# Nanobody edits against hydrogenase maturation protease

The binder covers a surface of hydrogenase maturation protease formed by two helices and neighbouring loops, where hydrophobic side chains lie among lysines and small polar residues. All structures and outcomes here are model predictions, not experimental results.

Target sequence: MKEENNFNIFIIGIGNENRKDDAIGIKVISVLEKMALSGVQLIKIQDDITDLLNLWANARLVILIDAVISDNPPGTIIRIDANDLSSFKSIKTTSTHSLSIINLIQLAKILGTLPEKLIFYGIEIKNKDLGFGIDEKVEKSIKKLVSQILLEINQISYSSLKPKGWLFVSHMP

Starting nanobody: QVQLVESGGGLVQAGGSLRLSCAASGSLEDALMLGWYRQAPGKQRELVAAIYVVGFIKYADSVKGRFTLSRDNAKNTVYLQMNSLKPEDTAVYYCNVFEEEDYWGQGTQVTVSS

Folding the sequences together gives this model.
Amino acid sequence: MKEENNFNIFIIGIGNENRKDDAIGIKVISVLEKMALSGVQLIKIQDDITDLLNLWANARLVILIDAVISDNPPGTIIRIDANDLSSFKSIKTTSTHSLSIINLIQLAKILGTLPEKLIFYGIEIKNKDLGFGIDEKVEKSIKKLVSQILLEINQISYSSLKPKGWLFVSHMP
Amino acid sequence: QVQLVESGGGLVQAGGSLRLSCAASGSLEDALMLGWYRQAPGKQRELVAAIYVVGFIKYADSVKGRFTLSRDNAKNTVYLQMNSLKPEDTAVYYCNVFEEEDYWGQGTQVTVSS
């Protein structure tokens, strides 16, 4: 019998709310929490990501969201499928968490515990100094990212299982 | 900021139909989520139906198959067609638009008599 607390879809925001743009992963989760989503577990992580190995081992979809620092303009969204690790080589500079996340994904691959699909979303940031507030260009990326996350969820749902209450609707008058 | 005005509520006998409308003062194209909530006396506000930014529609289990949510972007209007109404559908229905903040209408009363 299927357990009620087994989520097939995890969306995990990683960041530090006390470090300006480095709060972006947490902010995205806060937005998603307001959207009445079901069949999806929303997780905010600041410090310890090691428990993710056990959490995601049986997941259909895991979406990780974290700030990155590289040569891209602030607000740039970088999507990496973890099953294509060659894409991780393009990330030269990462936030305080991204190196740990990449190592964790590589460890999960060695252990054979990667979820069916794991997508990393990096959001290019400008400022991670102490304080509050997210740069306007970084904050504008939230709507684009939320839209992409909803598309990821829909594609998984149509392939085998739908989140409870979700229907696909044509955008026609 | 967006102002929302609901209409179409009223008194109807069980099995009847009503169509709620929610007119927005501005464009709904930037909304992450929009739709309808309801609140019966002594209960918490609950989601009835929502359209998400990518076009997904979610219905509460209690209304699925009976209610249909739609939108007209040219008129900045959201509609809720309510068929096969039951006394337990009696509530104040609120239009909601979520962008960066939640925007709420004043609510429209729907009363379903047996």
């Amino acid at each position: 019998m299927k357990e009620e607390n087994n989520f097939n879809i995890f969306i995990i925001g990683i960041g530090n709310e006390n470090r300006k743009d480095d709060a972006i992963g947490i902010k995205v989760i806060s937005v998603l929490e307001k959207m009445a989503l079901s069949g999806v577990q929303l997780i905010k992580i600041q410090d310890d990501i090691t428990d993710l190995l056990n959490l995601w081992a049986n997941a259909r979809l895991v979406i990780l969201i974290d700030a990155v620092i590289s040569d891209n303009p602030p607000g740039t969204i970088i999507r990496i499928d973890a099953n294509d690790l060659s894409s991780f080589k393009s990330i030269k500079t990462t936030s305080t968490h991204s190196l740990s996340i990449i190592n964790l994904i590589q460890l999960a691959k060695i252990l054979g515990t990667l979820p069916e699909k794991l997508i990393f979303y990096g959001i290019e940031i400008k400022n991670k100094d102490l304080g509050f507030g997210i740069d306007e260009k970084v904050e504008k990326s939230i709507k684009k990212l939320v839209s992409q996350i909803l598309l990821e969820i829909n594609q998984i749902s149509y392939s085998s299982l739908k989140p409870k209450g979700w229907l696909f609707v044509s955008h026609m008058p | 900021q967006v102002q929302l005005v609901e209409s179409g509520g009223g008194l109807v006998q069980a099995g009847g139909s009503l169509r709620l409308s929610c007119a927005a003062s501005g464009s709904l194209e930037d909304a992450l989520m929009l739709g309808w909530y309801r609140q019966a006396p002594g209960k918490q506000r609950e989601l009835v139906a929502a359209i998400y930014v990518v076009g997904f529609i979610k219905y509460a289990d209690s209304v699925k198959g009976r209610f249909t949510l739609s939108r007209d972007n040219a008129k900045n209007t959201v509609y809720l067609q309510m068929n096969s109404l039951k006394p337990e559908d009696t509530a104040v229905y609120y239009c909601n638009v979520f962008e960066e903040e939640d925007y709420w209408g004043q609510g429209t009363q729907v009363t379903v008599s047996s």

Numbering runs sequentially along each chain, without an antibody scheme. Initially, the binder's CDR2 lies across target M35, L37, S147 and L150, CDR1 meets M35 and K143, and CDR3 reaches V31, K34 and M35. Each trial edits the binder and is compared with the working design, the best so far.

## Trial 1: F98Y

Variant F98Y matches the working design in predicted affinity. Either CDR3 ring rests against target V31, K34 and M35, so the added hydroxyl seems to offer little. F98 stays.

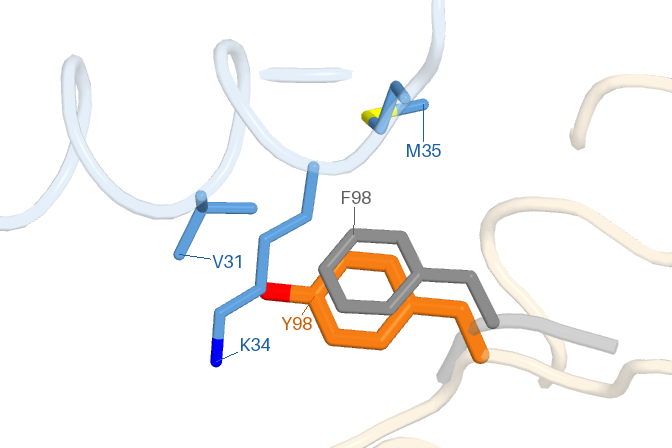
F98Y beside target V31, K34 and M35, with the old side chain gray, the new one orange and target residues blue. In every panel, a dashed line is a polar contact in that particular model; the text goes by what most predictions agree on, which may be fewer bonds.

## Trial 2: V53Y

The V53Y mutation compromises predicted affinity. This CDR2 position extends its reach from target S147 to K143 as well, but binder Y52 loses its hydrogen bond to the target A36 backbone, and binder F56 leaves target N154. The bulky ring may shift the loop, and it is not kept.

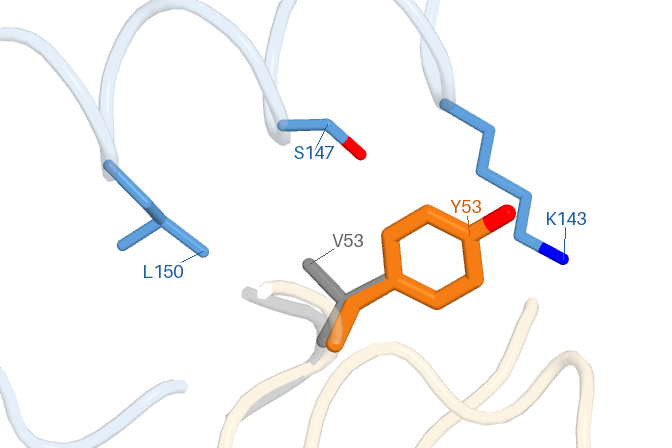
V53Y with target K143, S147 and L150.

## Trial 3: G55T

Of the working design and the G55T variant, the working design is predicted to bind far better. CDR2's G55 only grazes target V169, and the variant cannot be placed reliably. The turn may need glycine's backbone freedom or small size.

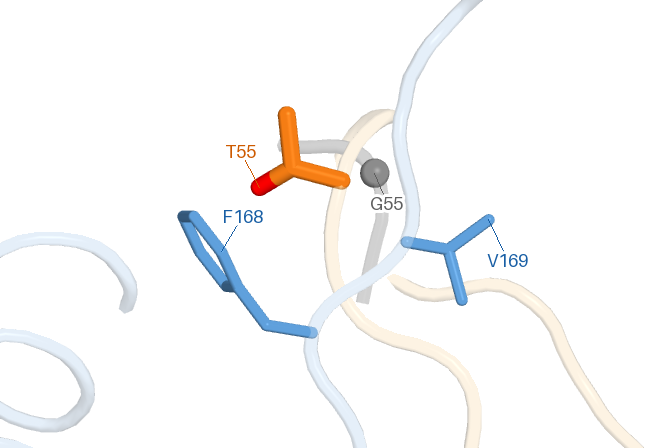
G55T, overlaid on the earlier design's pose, near target F168 and V169.

## Trial 4: Y52M, V54S and F56Y

With Y52M, V54S and F56Y in place, predicted binding is far worse, with no dependable pose. In the working design these CDR2 residues all meet target L150, and Y52 hydrogen-bonds to the backbone of target M35 and A36. Losing those bonds and some hydrophobic cover could explain the drop, though the edits cannot be separated.

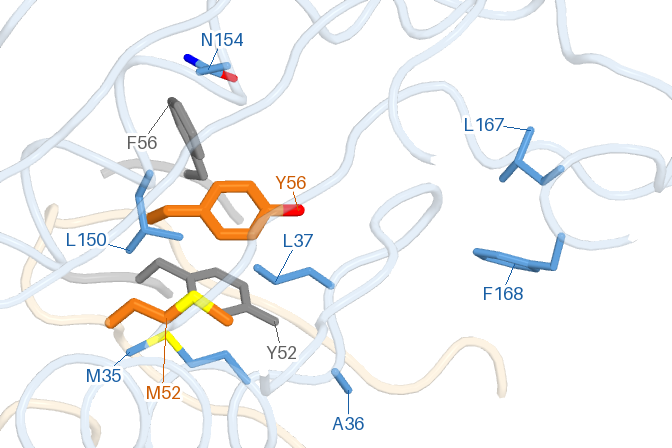
Y52M and F56Y with target M35, A36, L37, L150, N154, L167 and F168.

## Trial 5: Y52I

Variant Y52I shows a large decrease in predicted affinity, and its placement is uncertain. Tyrosine lays its ring against target M35, L37 and L150 while its hydroxyl bonds to the backbone. Isoleucine is shorter and has no hydroxyl, suggesting that hydrophobicity alone is insufficient here.

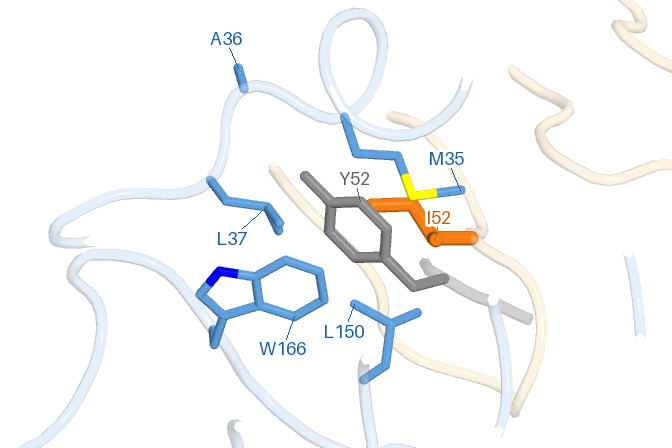
Y52I with target M35, A36, L37, L150 and W166.

## Trial 6: E29D and L32S

The E29D and L32S edits in CDR1 severely compromise predicted affinity, leaving no trustworthy pose. E29 only brushes target K143, whereas L32 nestles against M35 and K143. Losing that leucine is the likelier cause, but neither edit is tested alone.

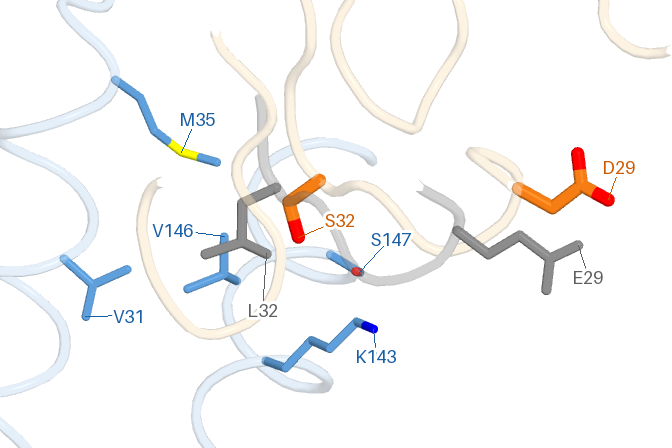
L32S and E29D with target V31, M35, K143, V146 and S147.

## Trial 7: E99D

Between the working design and the E99D variant, the better predicted binder is the variant. CDR3's E99 has no stable target contact, while D99 forms a salt bridge with target K143. The shorter side chain probably positions its charge better. E99D enters the working design.

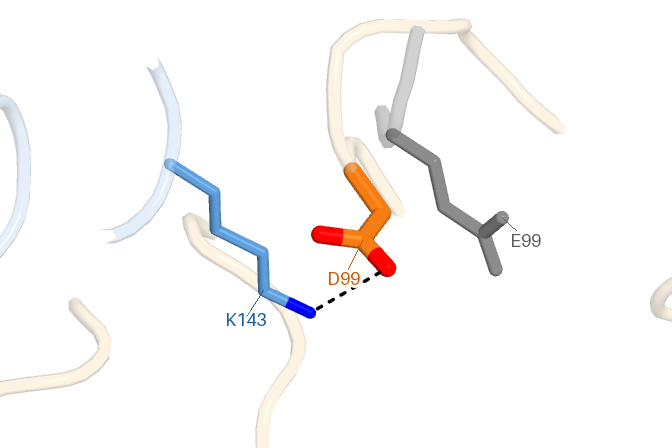
E99D with target K143.

## Trial 8: D30Q and V54F

With D30Q and V54F in place, the target is predicted to be engaged less well. Binder residue 30 keeps its backbone hydrogen bond to target K143 but loses its charge. V54 touches target L150 and L151, whereas F54 touches S147 and L151. Either the lost charge or the move off L150 could be responsible, and both edits are dropped.

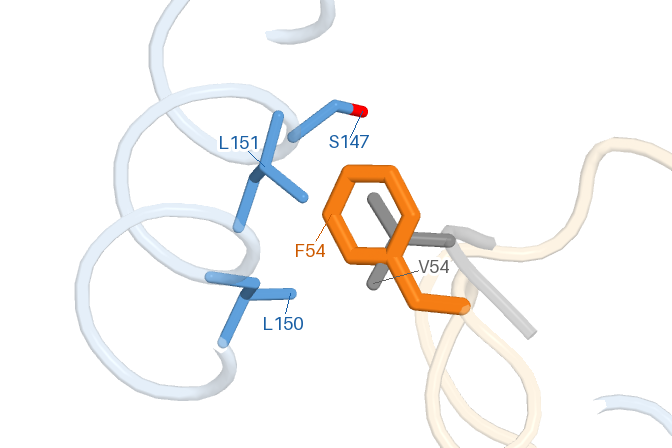
V54F with target S147, L150 and L151.

## Trial 9: K58T, F98D and E100D

The variant carrying K58T, F98D and E100D has far lower predicted affinity and no reliable placement. Previously, K58 hydrogen-bonds to target A36 and S38, F98 covers V31, K34 and M35, and E100 touches I142. Threonine may fall short of its partners, and aspartate seems ill suited to the largely hydrophobic patch under F98.

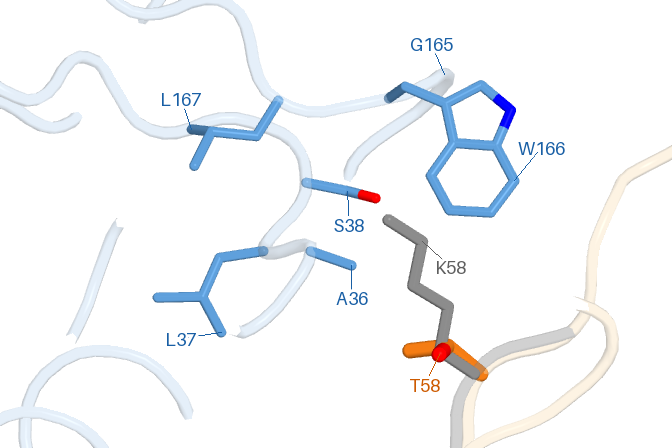
K58T, overlaid on the earlier design's pose, with target A36, L37, S38, G165, W166 and L167.

## Trial 10: L32D, V54A and F98L

Together, L32D, V54A and F98L sharply reduce predicted affinity. D32 gains a salt bridge to target K143 but gives up leucine's nonpolar contact with K143 and V146. A54 loses target L151, and L98 loses V31. Binder L47 now touches target A36, while Y52 loses its bond to that backbone. The gains apparently cannot repay so much lost packing.

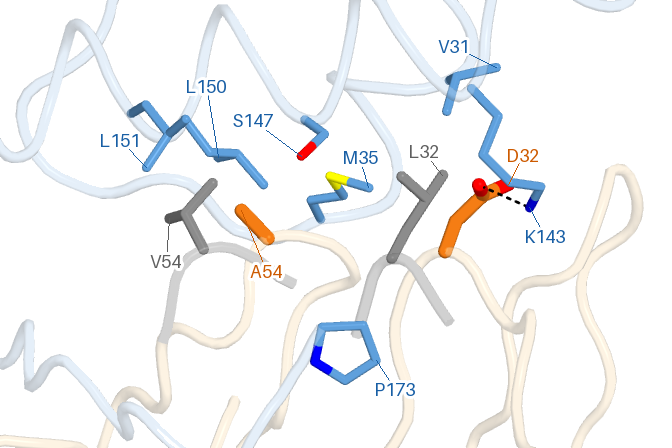
L32D and V54A with target V31, M35, K143, S147, L150, L151 and P173.

## Trial 11: F56I and K58Q

Of the working design and the variant with F56I and K58Q, the variant is predicted to bind better. F56 now touches only target N154, whereas I56 adds L150 and W166. Q58 keeps lysine's hydrogen bonds to the target A36 backbone and to S38, and adds bonds to the S38 backbone and W166. Binder L47 also meets target A36.

Glutamine's amide can both donate and accept hydrogen bonds, which plausibly suits these loops. The pair shares the credit, and both edits are carried forward.

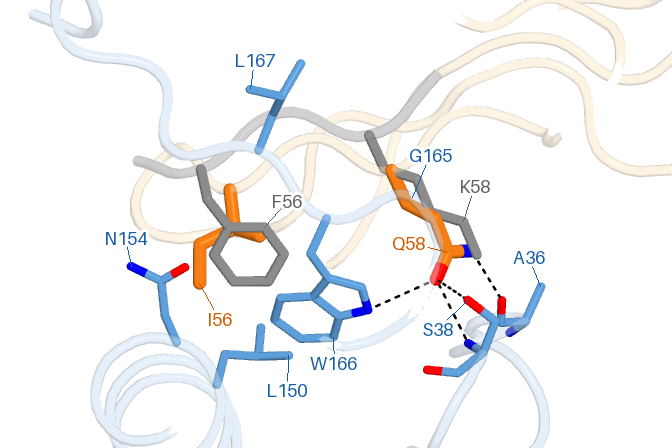
K58Q and F56I with target A36, S38, L150, N154, G165, W166 and L167.

## Trial 12: L32F, I51G and D99S

With L32F, I51G and D99S in place, predicted binding is much weaker and the pose is unresolved. Serine cannot keep D99's salt bridge to target K143, and phenylalanine may crowd L32's place among M35, K143 and V146. I51 scarcely reaches target M172, but glycine there could loosen CDR2.

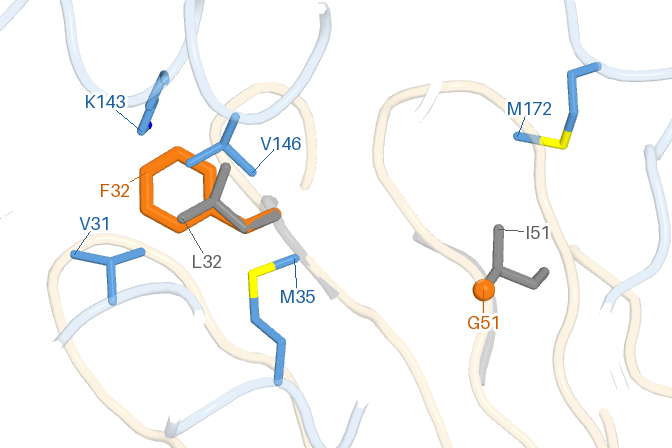
L32F and I51G, overlaid on the earlier design's pose, with target V31, M35, K143, V146 and M172.

## Trial 13: V53W, I56V and F98W

Combining V53W, I56V and F98W greatly decreases predicted affinity, and no convincing pose emerges. The tryptophans may be too large, at 53 against target S147 and at 98 against V31, K34 and M35. Valine also shortens the side chain that meets target L150, N154 and W166.

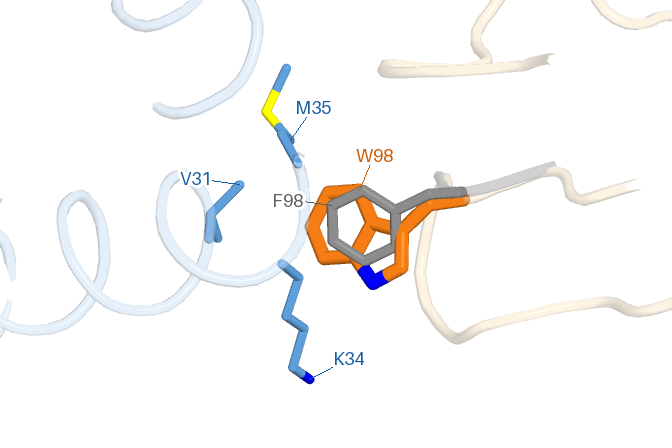
F98W, overlaid on the earlier design's pose, with target V31, K34 and M35.

## Trial 14: F98L

The F98L edit lowers predicted affinity. Leucine retains target K34 and M35 but misses V31. Since tyrosine alone is tolerated here, a six-membered aromatic ring appears to span this patch better. F98 remains.

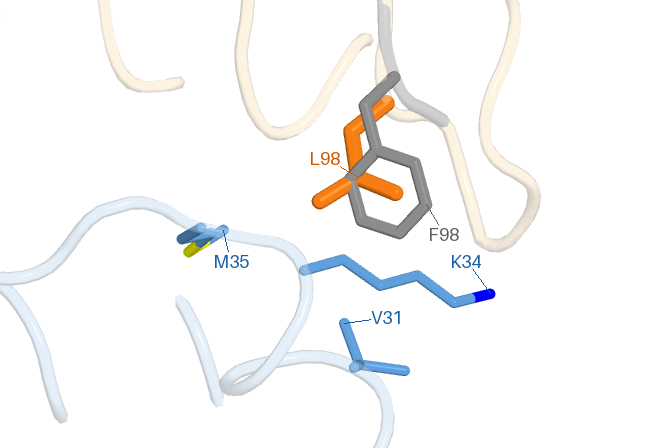
F98L with target V31, K34 and M35.

## Trial 15: V53S, V54L and F98W

Set against the variant with V53S, V54L and F98W, the working design is by far the better predicted binder. The variant has no credible pose. The edits alter the valines lying on target S147 and L151 and enlarge the ring over V31, K34 and M35. F98W recurs from trial 13, making it suspect, although it is never isolated.

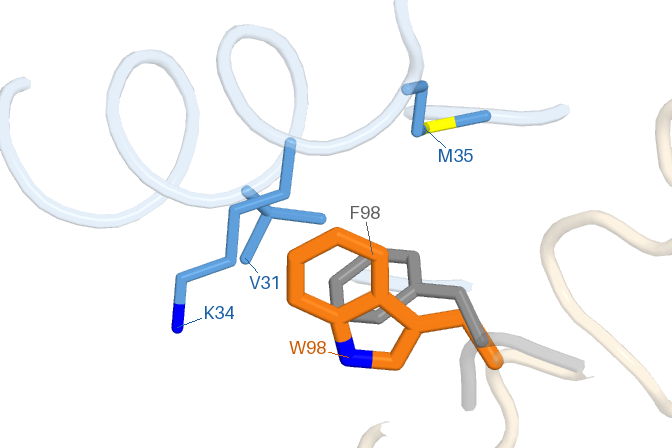
F98W, overlaid on the earlier design's pose, beside target V31, K34 and M35.

## Trial 16: Y52D, I57A and F98Y

With Y52D, I57A and F98Y in place, predicted engagement is far poorer. D52 keeps only target L150, losing L37 and M35 along with the backbone bond. A57 loses the backbone pairing with target L167 and the contact with V169, and Y98 misses V31.

Elsewhere, binder L47 leaves target A36, I56 leaves L150, and Q58 loses its bond to the S38 backbone. F98Y alone is neutral in trial 1, so the CDR2 edits are the likelier cause.

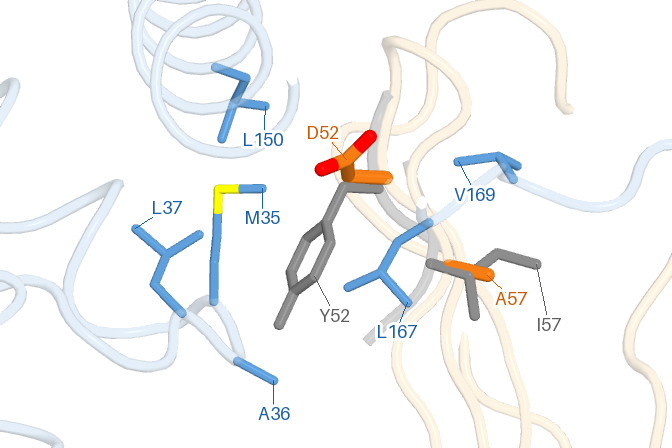
Y52D and I57A with target M35, A36, L37, L150, L167 and V169.

## Trial 17: L28I, V53I and D102E

The variant with L28I, V53I and D102E has increased predicted affinity. CDR1 position 28 makes no stable target contact before or after. I53 adds target K143 to S147, and CDR3's E102 reaches K34, which D102 does not. Tyrosine at 53 touches the same residues yet fares worse, so isoleucine may fit with less disturbance. No single edit can be credited, and all are kept.

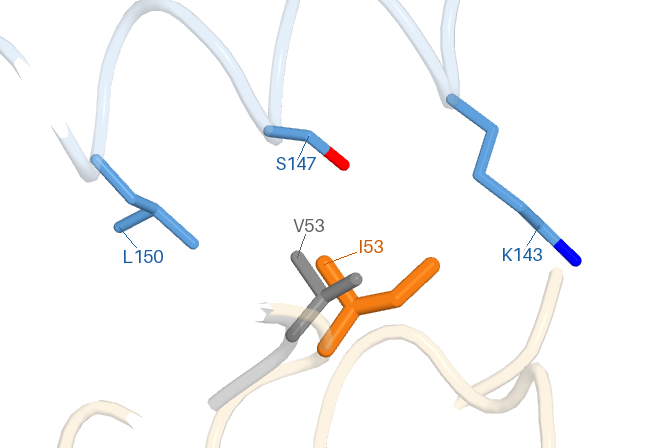
V53I with target K143, S147 and L150.

## The final design

The best design carries L28I, V53I, F56I, K58Q, E99D and D102E. It is predicted to bind far better than the start, with a confidently modelled interface.

Final sequence: QVQLVESGGGLVQAGGSLRLSCAASGSIEDALMLGWYRQAPGKQRELVAAIYIVGIIQYADSVKGRFTLSRDNAKNTVYLQMNSLKPEDTAVYYCNVFDEEEYWGQGTQVTVSS

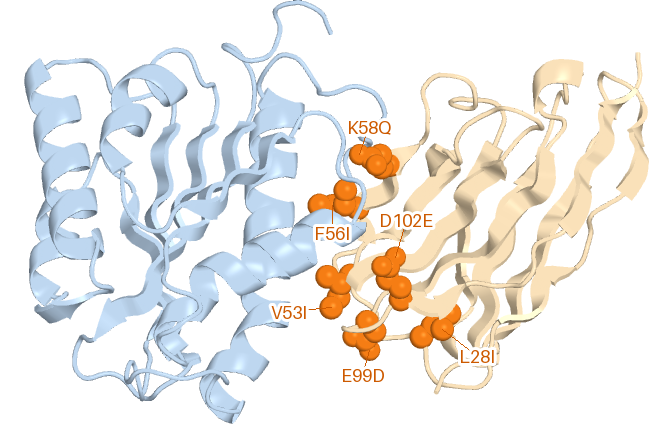
The final complex, with the target pale blue, the binder pale orange and side chains that differ from the start as orange spheres.

## What this target wants

The predictions favor a hydrophobic centre over target M35 and L150. On the binder, that means tyrosine at 52 to combine packing with a backbone hydrogen bond, leucine at 32, and branched aliphatic residues at 53, 54 and 56. Position 98 suits phenylalanine or tyrosine over target V31, K34 and M35.

Around that centre, they favor aspartate at 99 for target K143 and, alongside I56, glutamine at 58 for A36, S38 and W166. In the final model, binder I57 and Y59 pair with the backbone of target L167 and G165, respectively, and framework D61 forms a salt bridge with K164.

The single edits argue against threonine in place of G55, isoleucine at 52, tyrosine at 53 and leucine at 98. Less certainly, the combined edits warn against tryptophan at 53 or 98, and against trading hydrophobic contacts at 32, 52, 54 or 98 for small polar or charged side chains.